Antibody replacements at the TRAM domain of RimO

The target was the TRAM domain of ribosomal protein uS12 methylthiotransferase RimO from Leptospira biflexa serovar Patoc: QNRIGKIYPCVVDEVLDDGAIVRRLQDAPEIDEVVYVETKDLKLGQFGKVRVDSFYELDMSGTWVD

The starting binder was an antibody Fv: VH: QVQLQESGPGLVKPSETLSLTCTVSGGSISQGGYRWGWIRQPPGKGLEWIGSISSDGNTKYNPSLKSRVTISVDTSKNQFSLKMNSMTAADTAVYYCARLFFVISKGDGYRKTTALDYWGQGTLVTVSS VL: QSALTQPPSVSGAPGQRVAISCTGSSANIGGGYSVHWYQQLPRTAPKLLIYGANRRFSGVPDRFSGSQSGTSASLVITGLQPEDEADYFCQSYDHSLKADVFGTGTKVTVL

Backbone model:
Amino acid sequence: QNRIGKIYPCVVDEVLDDGAIVRRLQDAPEIDEVVYVETKDLKLGQFGKVRVDSFYELDMSGTWVD
Amino acid sequence: QVQLQESGPGLVKPSETLSLTCTVSGGSISQGGYRWGWIRQPPGKGLEWIGSISSDGNTKYNPSLKSRVTISVDTSKNQFSLKMNSMTAADTAVYYCARLFFVISKGDGYRKTTALDYWGQGTLVTVSS
Amino acid sequence: QSALTQPPSVSGAPGQRVAISCTGSSANIGGGYSVHWYQQLPRTAPKLLIYGANRRFSGVPDRFSGSQSGTSASLVITGLQPEDEADYFCQSYDHSLKADVFGTGTKVTVL
Repeated sequence: QNRIGKIYPCVVDEVLDDGAIVRRLQDAPEIDEVVYVETKDLKLGQFGKVRVDSFYELDMSGTWVD
Repeated sequence: QVQLQESGPGLVKPSETLSLTCTVSGGSISQGGYRWGWIRQPPGKGLEWIGSISSDGNTKYNPSLKSRVTISVDTSKNQFSLKMNSMTAADTAVYYCARLFFVISKGDGYRKTTALDYWGQGTLVTVSS
Repeated sequence: QSALTQPPSVSGAPGQRVAISCTGSSANIGGGYSVHWYQQLPRTAPKLLIYGANRRFSGVPDRFSGSQSGTSASLVITGLQPEDEADYFCQSYDHSLKADVFGTGTKVTVL
């Protein structure tokens, strides 16, 4: 996967109990390729960066990077 | 390919502490993006999730077991471990370690679950006097 | 009392279709938490078959399929083969129990 290990600017799209769904800024809102991060205390609409750590078909998970 | 292998004693006396280690090969715990978990199965019965840990040490435990379970990770040894206090005969089971990956579903909003893609072979732990 | 209930057993002849139900509640499947399925051959660890309700894990034959609707999920095996004789478990997250939960298990017997 050429996405693993790369860092992307992103925005928090939804806050969940244990983390958040973020969307890379290059993606349009209707594109359903999101990244799950286990960072607590993120806020809806918050900007930041995400490193993609794993990729299963359409499901990505990663690490929030301030 | 990622492989997991449990190690530890197969016999534990009542009231004592179970200590198991899972050694990961073919991949690195420190990479991130996964959780590392413990599951048990009493002989002839179903599966019970015990808990999991992230590479940075964040733990989640089954609330029914939380008071007596500790999961830890040692990324330098590429291992994670389970300690379970106050063992009784009801704790006799095959104990598995496994890797967990995140599955995202979308309905009105997003939901997150975890699935277990690689499992160790399992180790039988018997609690007996 | 189990959060996810499955029939104890199902059977079929080679080549037939069998279906395994996984019945949950609004706290798990009905809350939008997807179902995963595992095959456990005798004296072995479980192996992931289906995740995210309907996605086959790598190497899983296309005769295995899954679906999820309402508070229930289903695993279907078409073209049943002798090597499919195993125990099958569903799994989801239960937000009331705050735990990953496994179904009660189904033994598939190939006649």

The site spanned target strands and loops, mixing acidic residues (Glu14, Asp18, Asp32, Glu38, Glu57, Asp59) with aliphatic and aromatic ones (Leu16, Ile21, Val34, Tyr36, Tyr56). Below, binder residues are labelled VH or VL, and unlabelled residues belong to the target. Numbering is sequential along each chain. All structures and binding effects described here were computed, not measured in a laboratory.

1. The first candidate combined VH F101M, V103R and D117W in CDR-H3. Originally, VH Phe101 lay against Tyr56, VH Val103 grazed Asp59, and VH Asp117 hydrogen-bonded to Tyr56. The combination was predicted to impair binding. The methionine and tryptophan both met Tyr56 and the arginine paired with Asp59, but hydrogen bonds to Asp53 and Arg23 disappeared elsewhere, perhaps outweighing those contacts.

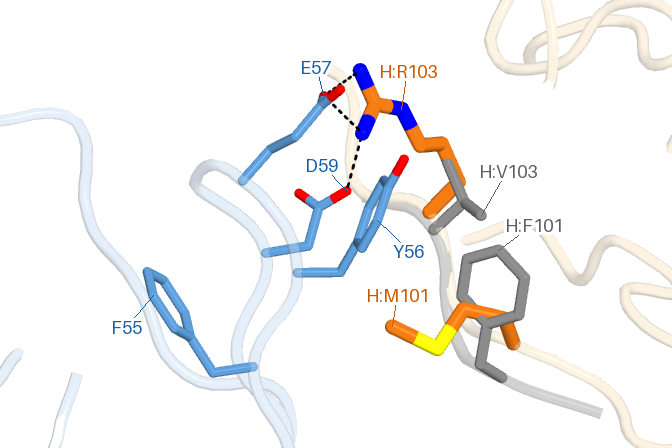
VH V103R and F101M near Tyr56 and Asp59, with old side chains gray, new ones orange and target residues blue. Here and below, any dashes link polar atoms that lie close in one sampled model; some don't hold up in repeat predictions, and the text doesn't count them.

2. VH F102Y added a hydroxyl to a ring that touched Tyr36, Glu38 and Ser61. It came out behind the starting design in the prediction. The tyrosine hydrogen-bonded to Glu38, while VH Arg35 stopped packing there. The new bond may not have repaid the cost of stripping water from these polar groups.

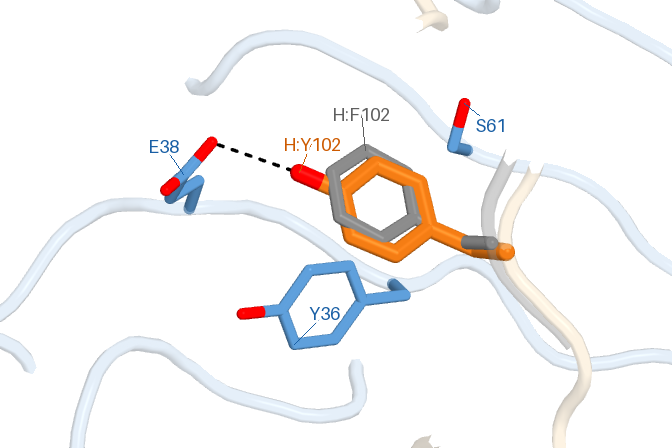
VH F102Y beside Tyr36, Glu38 and Ser61.

3. VH D117F replaced the aspartate hydrogen-bonded to Tyr56. This was predicted to improve binding and became the best design so far. The new ring rested against Tyr56, and VH Phe101 gained contact with Phe55 and Asp59, suggesting that this patch suited nonpolar cover better than a charged partner.

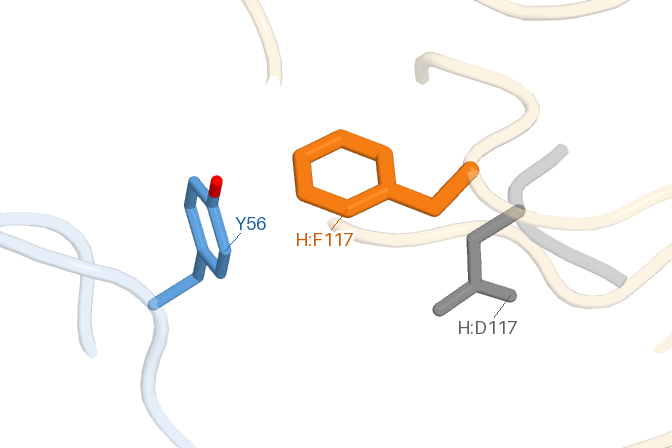
VH D117F beside Tyr56.

4. Next came VH V103K, K112V and L116M. VH Val103 had brushed Asp59, VH Lys112 had paired with Asp18 and touched Tyr36, and VH Leu116 had no consistent target contact. The candidate came out ahead in the prediction, and all three replacements were carried forward. VH Lys103 formed a salt bridge with Asp59, VH Val112 nestled against Leu16 and Tyr36, and VH Met116 found no steady partner. Either hydrophobic fit or charge pairing could have helped.

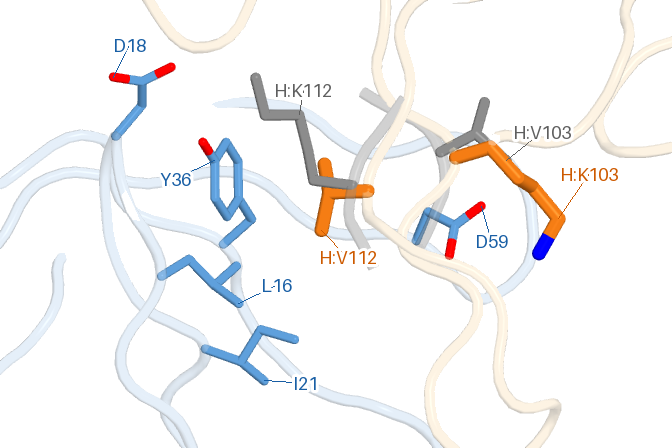
VH K112V and V103K with Leu16, Asp18, Tyr36 and Asp59.

5. VH G33D and S105A accompanied VL Y51V. The backbone of VH Gly33 had bonded to Ser61, VH Ser105 had no regular partner, and framework residue VL Tyr51 had touched Tyr56 and hydrogen-bonded to Glu57. The set was predicted to impair binding severely. No reliable bound arrangement emerged, so contacts could not identify the cause.

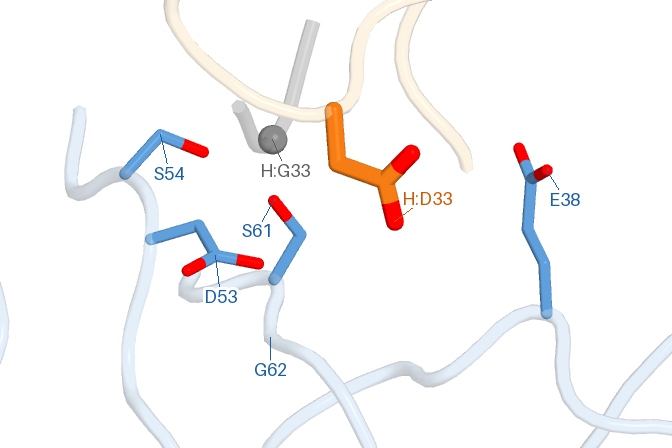
VH G33D near Asp53, Ser54 and Ser61.

6. VH R35K, F102L and I104L altered an arginine paired with Glu38, a phenylalanine against Tyr36 and Ser61, and an isoleucine spanning Ile21, Val34, Tyr36 and Asp59. This candidate fell far behind in the prediction. The lysine preserved the salt bridge, but VH Leu102 kept only Tyr36 and VH Leu104 only Asp59. Uncovering the hydrophobic patch plausibly contributed, since even isomeric side chains fill space differently.

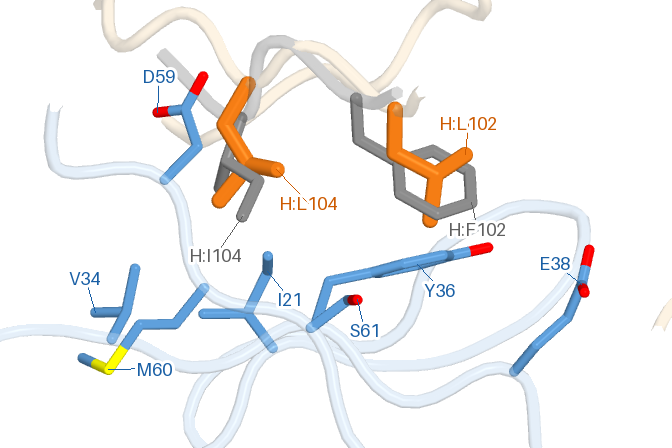
VH I104L and F102L with Ile21, Val34, Tyr36 and Asp59.

7. VH Y34M, F101I and F117L removed rings that contacted, respectively, Ser54, a broad patch from Ser54 to Tyr56 and Asp59 to Ser61, and Tyr56. Together they were predicted to impair binding greatly. VH Met34 scarcely reached the target, and the other two touched only Tyr56. Aliphatic chains probably could not reproduce the rings' coverage.

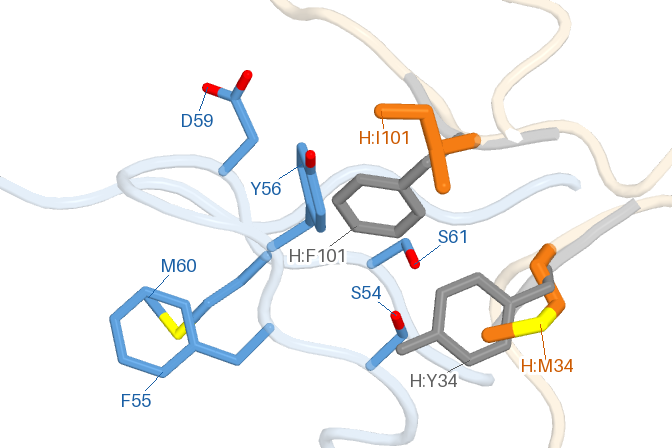
VH F101I and Y34M near Ser54, Tyr56, Asp59 and Ser61.

8. VH R35V, F101Y and S105N changed the arginine paired with Glu38, the broadly packed phenylalanine and a serine without steady contacts. In the prediction, the candidate came out far behind. VH Tyr101 hydrogen-bonded to Ser54 and the target backbone but packed only against Tyr56, while VH Asn105 stayed unengaged. VH Val35 offered no salt bridge, and acidic VH Asp56 now lay near Glu38. Both reduced packing and repulsion may have mattered.

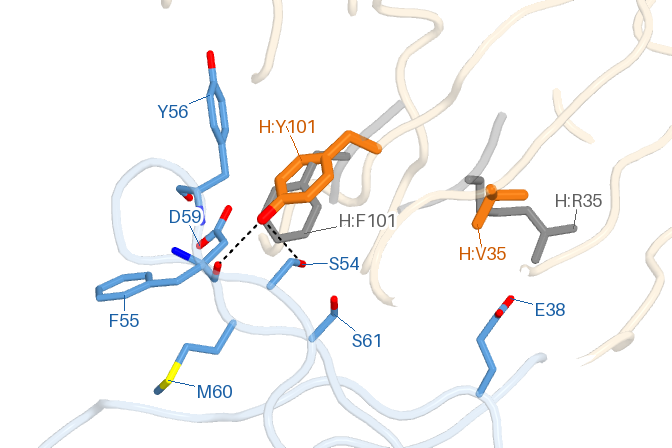
VH F101Y and R35V with Glu38, Ser54, Tyr56 and Asp59.

9. VH R35F and K60E were combined with VL Y51K. VH Arg35 had paired with Glu38, VH Lys60 with Asp18 and Glu38, and VL Tyr51 had engaged Tyr56 and Glu57. The replacements were predicted to impair binding sharply. The antibody shifted, with VH Phe35 against Glu38, VL Lys51 paired with Glu57, and VH Glu60 paired with Lys40 but close to Asp18. Losing positive charge opposite Asp18 and Glu38 was a likely cost.

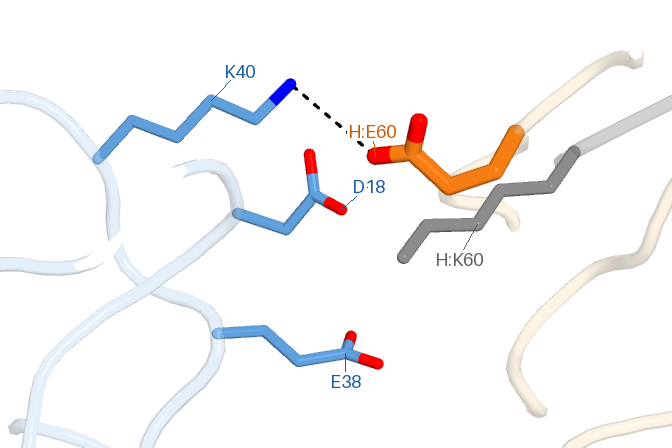
VH K60E near Asp18, Glu38 and Lys40.

10. This candidate carried VH Y34R and F117Y with VL S58L. VH Tyr34 had rested on Ser54 and VH Phe117 on Tyr56, which VL Ser58 only skimmed. It finished far behind in the prediction. The antibody could not be placed with confidence, leaving the cause unresolved.

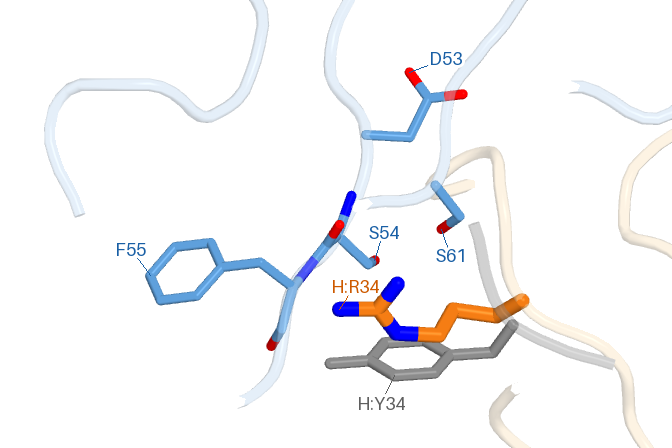
VH Y34R, laid onto the earlier design's pose, near Asp53, Ser54 and Ser61.

11. VH T114Y enlarged a residue that had no consistent target contact. Predicted binding was essentially unchanged, and the threonine stayed. The tyrosine hydrogen-bonded to Glu38, but contacts with Ile4, Ser61 and Leu16 were lost elsewhere, possibly cancelling the gain.

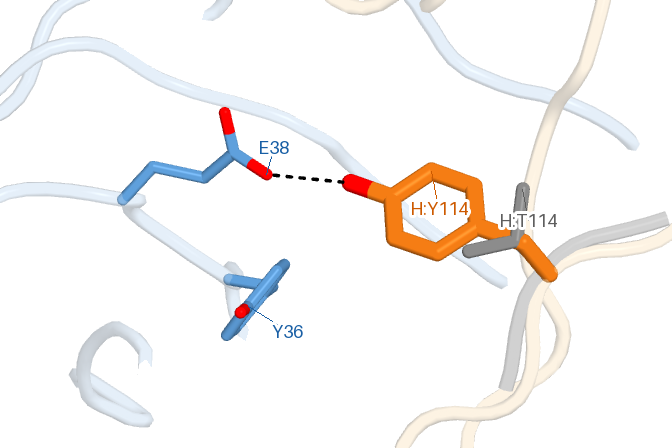
VH T114Y beside Tyr36 and Glu38.

12. VH K103V restored the original valine in place of the lysine paired with Asp59. It came out about level in the prediction, and the lysine was retained. Valine hardly reached Asp59, so the salt bridge seemed dispensable. Candidate 4's gain therefore probably owed more to VH K112V, VH L116M or both.

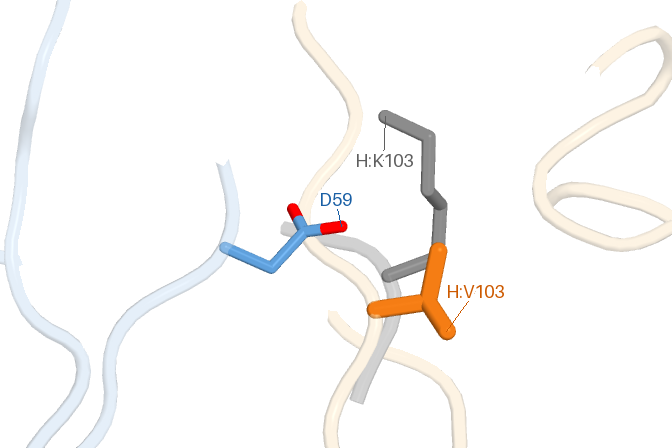
VH K103V beside Asp59.

13. VH Y34S removed the ring lying against Ser54. The replacement was predicted to impair binding. Serine made no lasting contact, and VH Gln31 lost its hold on Ile4, Asp53 and Ser54, suggesting that the ring helped position CDR-H1.

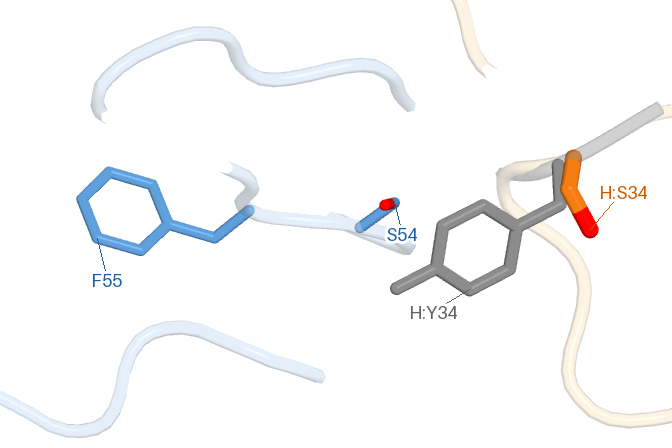
VH Y34S near Ser54 and Phe55.

14. VH G33D, now alone, replaced the glycine whose backbone bonded to Ser61. It came out far behind in the prediction, with no dependable placement on the target. The close backbone approach probably left little room for a side chain, especially a charged one. This replacement alone could have accounted for candidate 5's result.

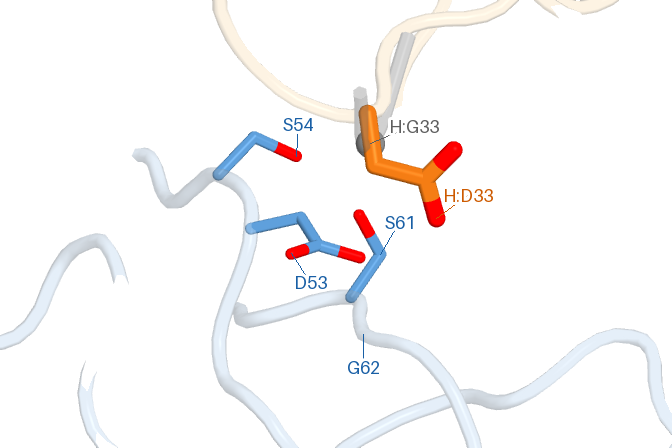
VH G33D with Asp53, Ser54, Ser61 and Gly62.

15. VH Q31Y exchanged a glutamine that touched Ile4 and hydrogen-bonded to Ser54 and the Asp53 backbone. The prediction put it behind the best design so far. Tyrosine merely grazed Asp53, apparently unable to match the amide's bonding geometry.

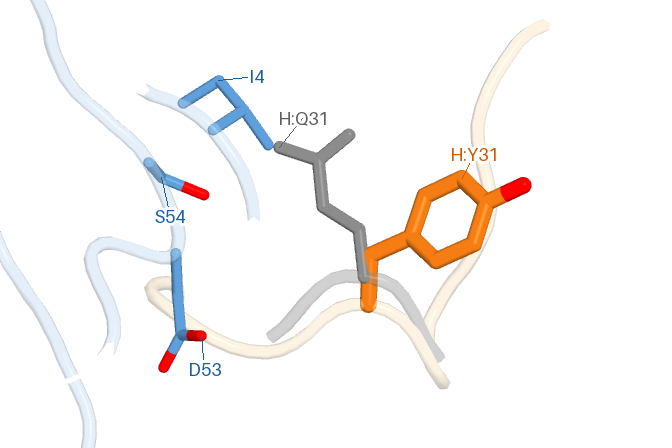
VH Q31Y near Ile4, Asp53 and Ser54.

16. VH D56K, F102V and T114Y came together. Of the old residues, only VH Phe102 had steady contacts, with Tyr36 and Ser61. The candidate was predicted to improve binding, and all three replacements were kept. VH Val102 and VH Tyr114 both lay against Tyr36, and the new tyrosine also bonded to Glu38. Since VH T114Y alone was neutral, the smaller valine may have made room for its ring. VH Lys56 sat near the like-charged Arg51, a contact that did not explain the gain.

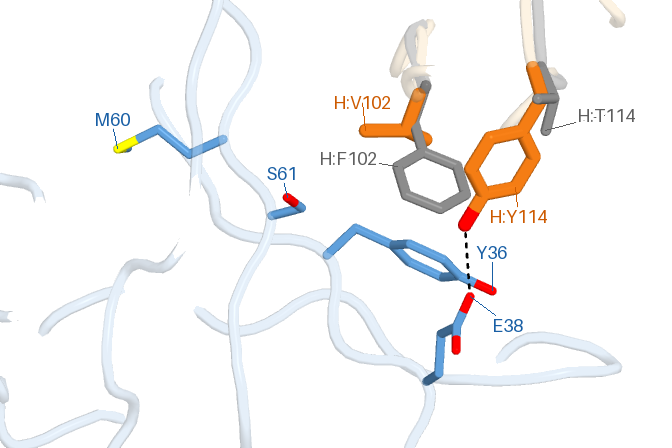
VH F102V and T114Y with Tyr36, Glu38 and Ser61.

Candidate 16 was the best overall, far ahead of the start in the prediction, and carried VH D56K, F102V, V103K, K112V, T114Y, L116M and D117F: VH: QVQLQESGPGLVKPSETLSLTCTVSGGSISQGGYRWGWIRQPPGKGLEWIGSISSKGNTKYNPSLKSRVTISVDTSKNQFSLKMNSMTAADTAVYYCARLFVKISKGDGYRVTYAMFYWGQGTLVTVSS VL: QSALTQPPSVSGAPGQRVAISCTGSSANIGGGYSVHWYQQLPRTAPKLLIYGANRRFSGVPDRFSGSQSGTSASLVITGLQPEDEADYFCQSYDHSLKADVFGTGTKVTVL

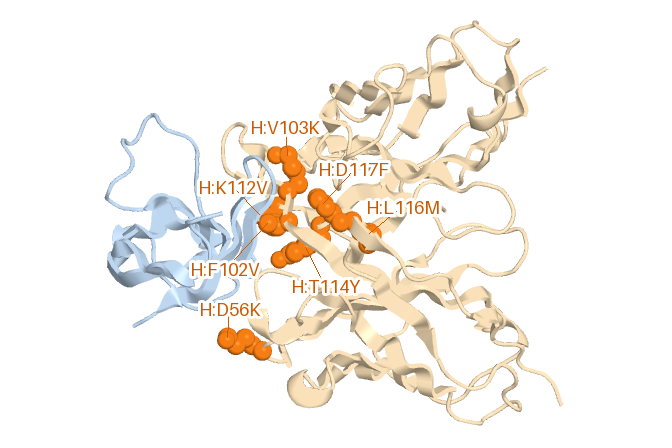
The final complex, with the target pale blue, the binder pale orange and side chains that differ from the start as orange spheres.

Overall, the predictions favored nonpolar cover for the target's Tyr56 and Tyr36. Tyr56 suited aromatic neighbours, most clearly VH Phe117 and probably VH Phe101. The Tyr36 patch suited branched VH Val102, Ile104 and Val112 alongside VH Tyr114, although that evidence came from combined replacements. Along Asp53, Ser54 and Ser61, the predictions favored an amide at VH 31, glycine at VH 33 and tyrosine at VH 34. Positive charges at VH 35 and VH 60, facing Glu38 and Asp18, also appeared worth keeping. The predictions argued against aspartate at VH 33, tyrosine at VH 31 or VH 102, losing the VH Tyr34 ring, and giving up broad packing for an extra hydrogen bond or salt bridge.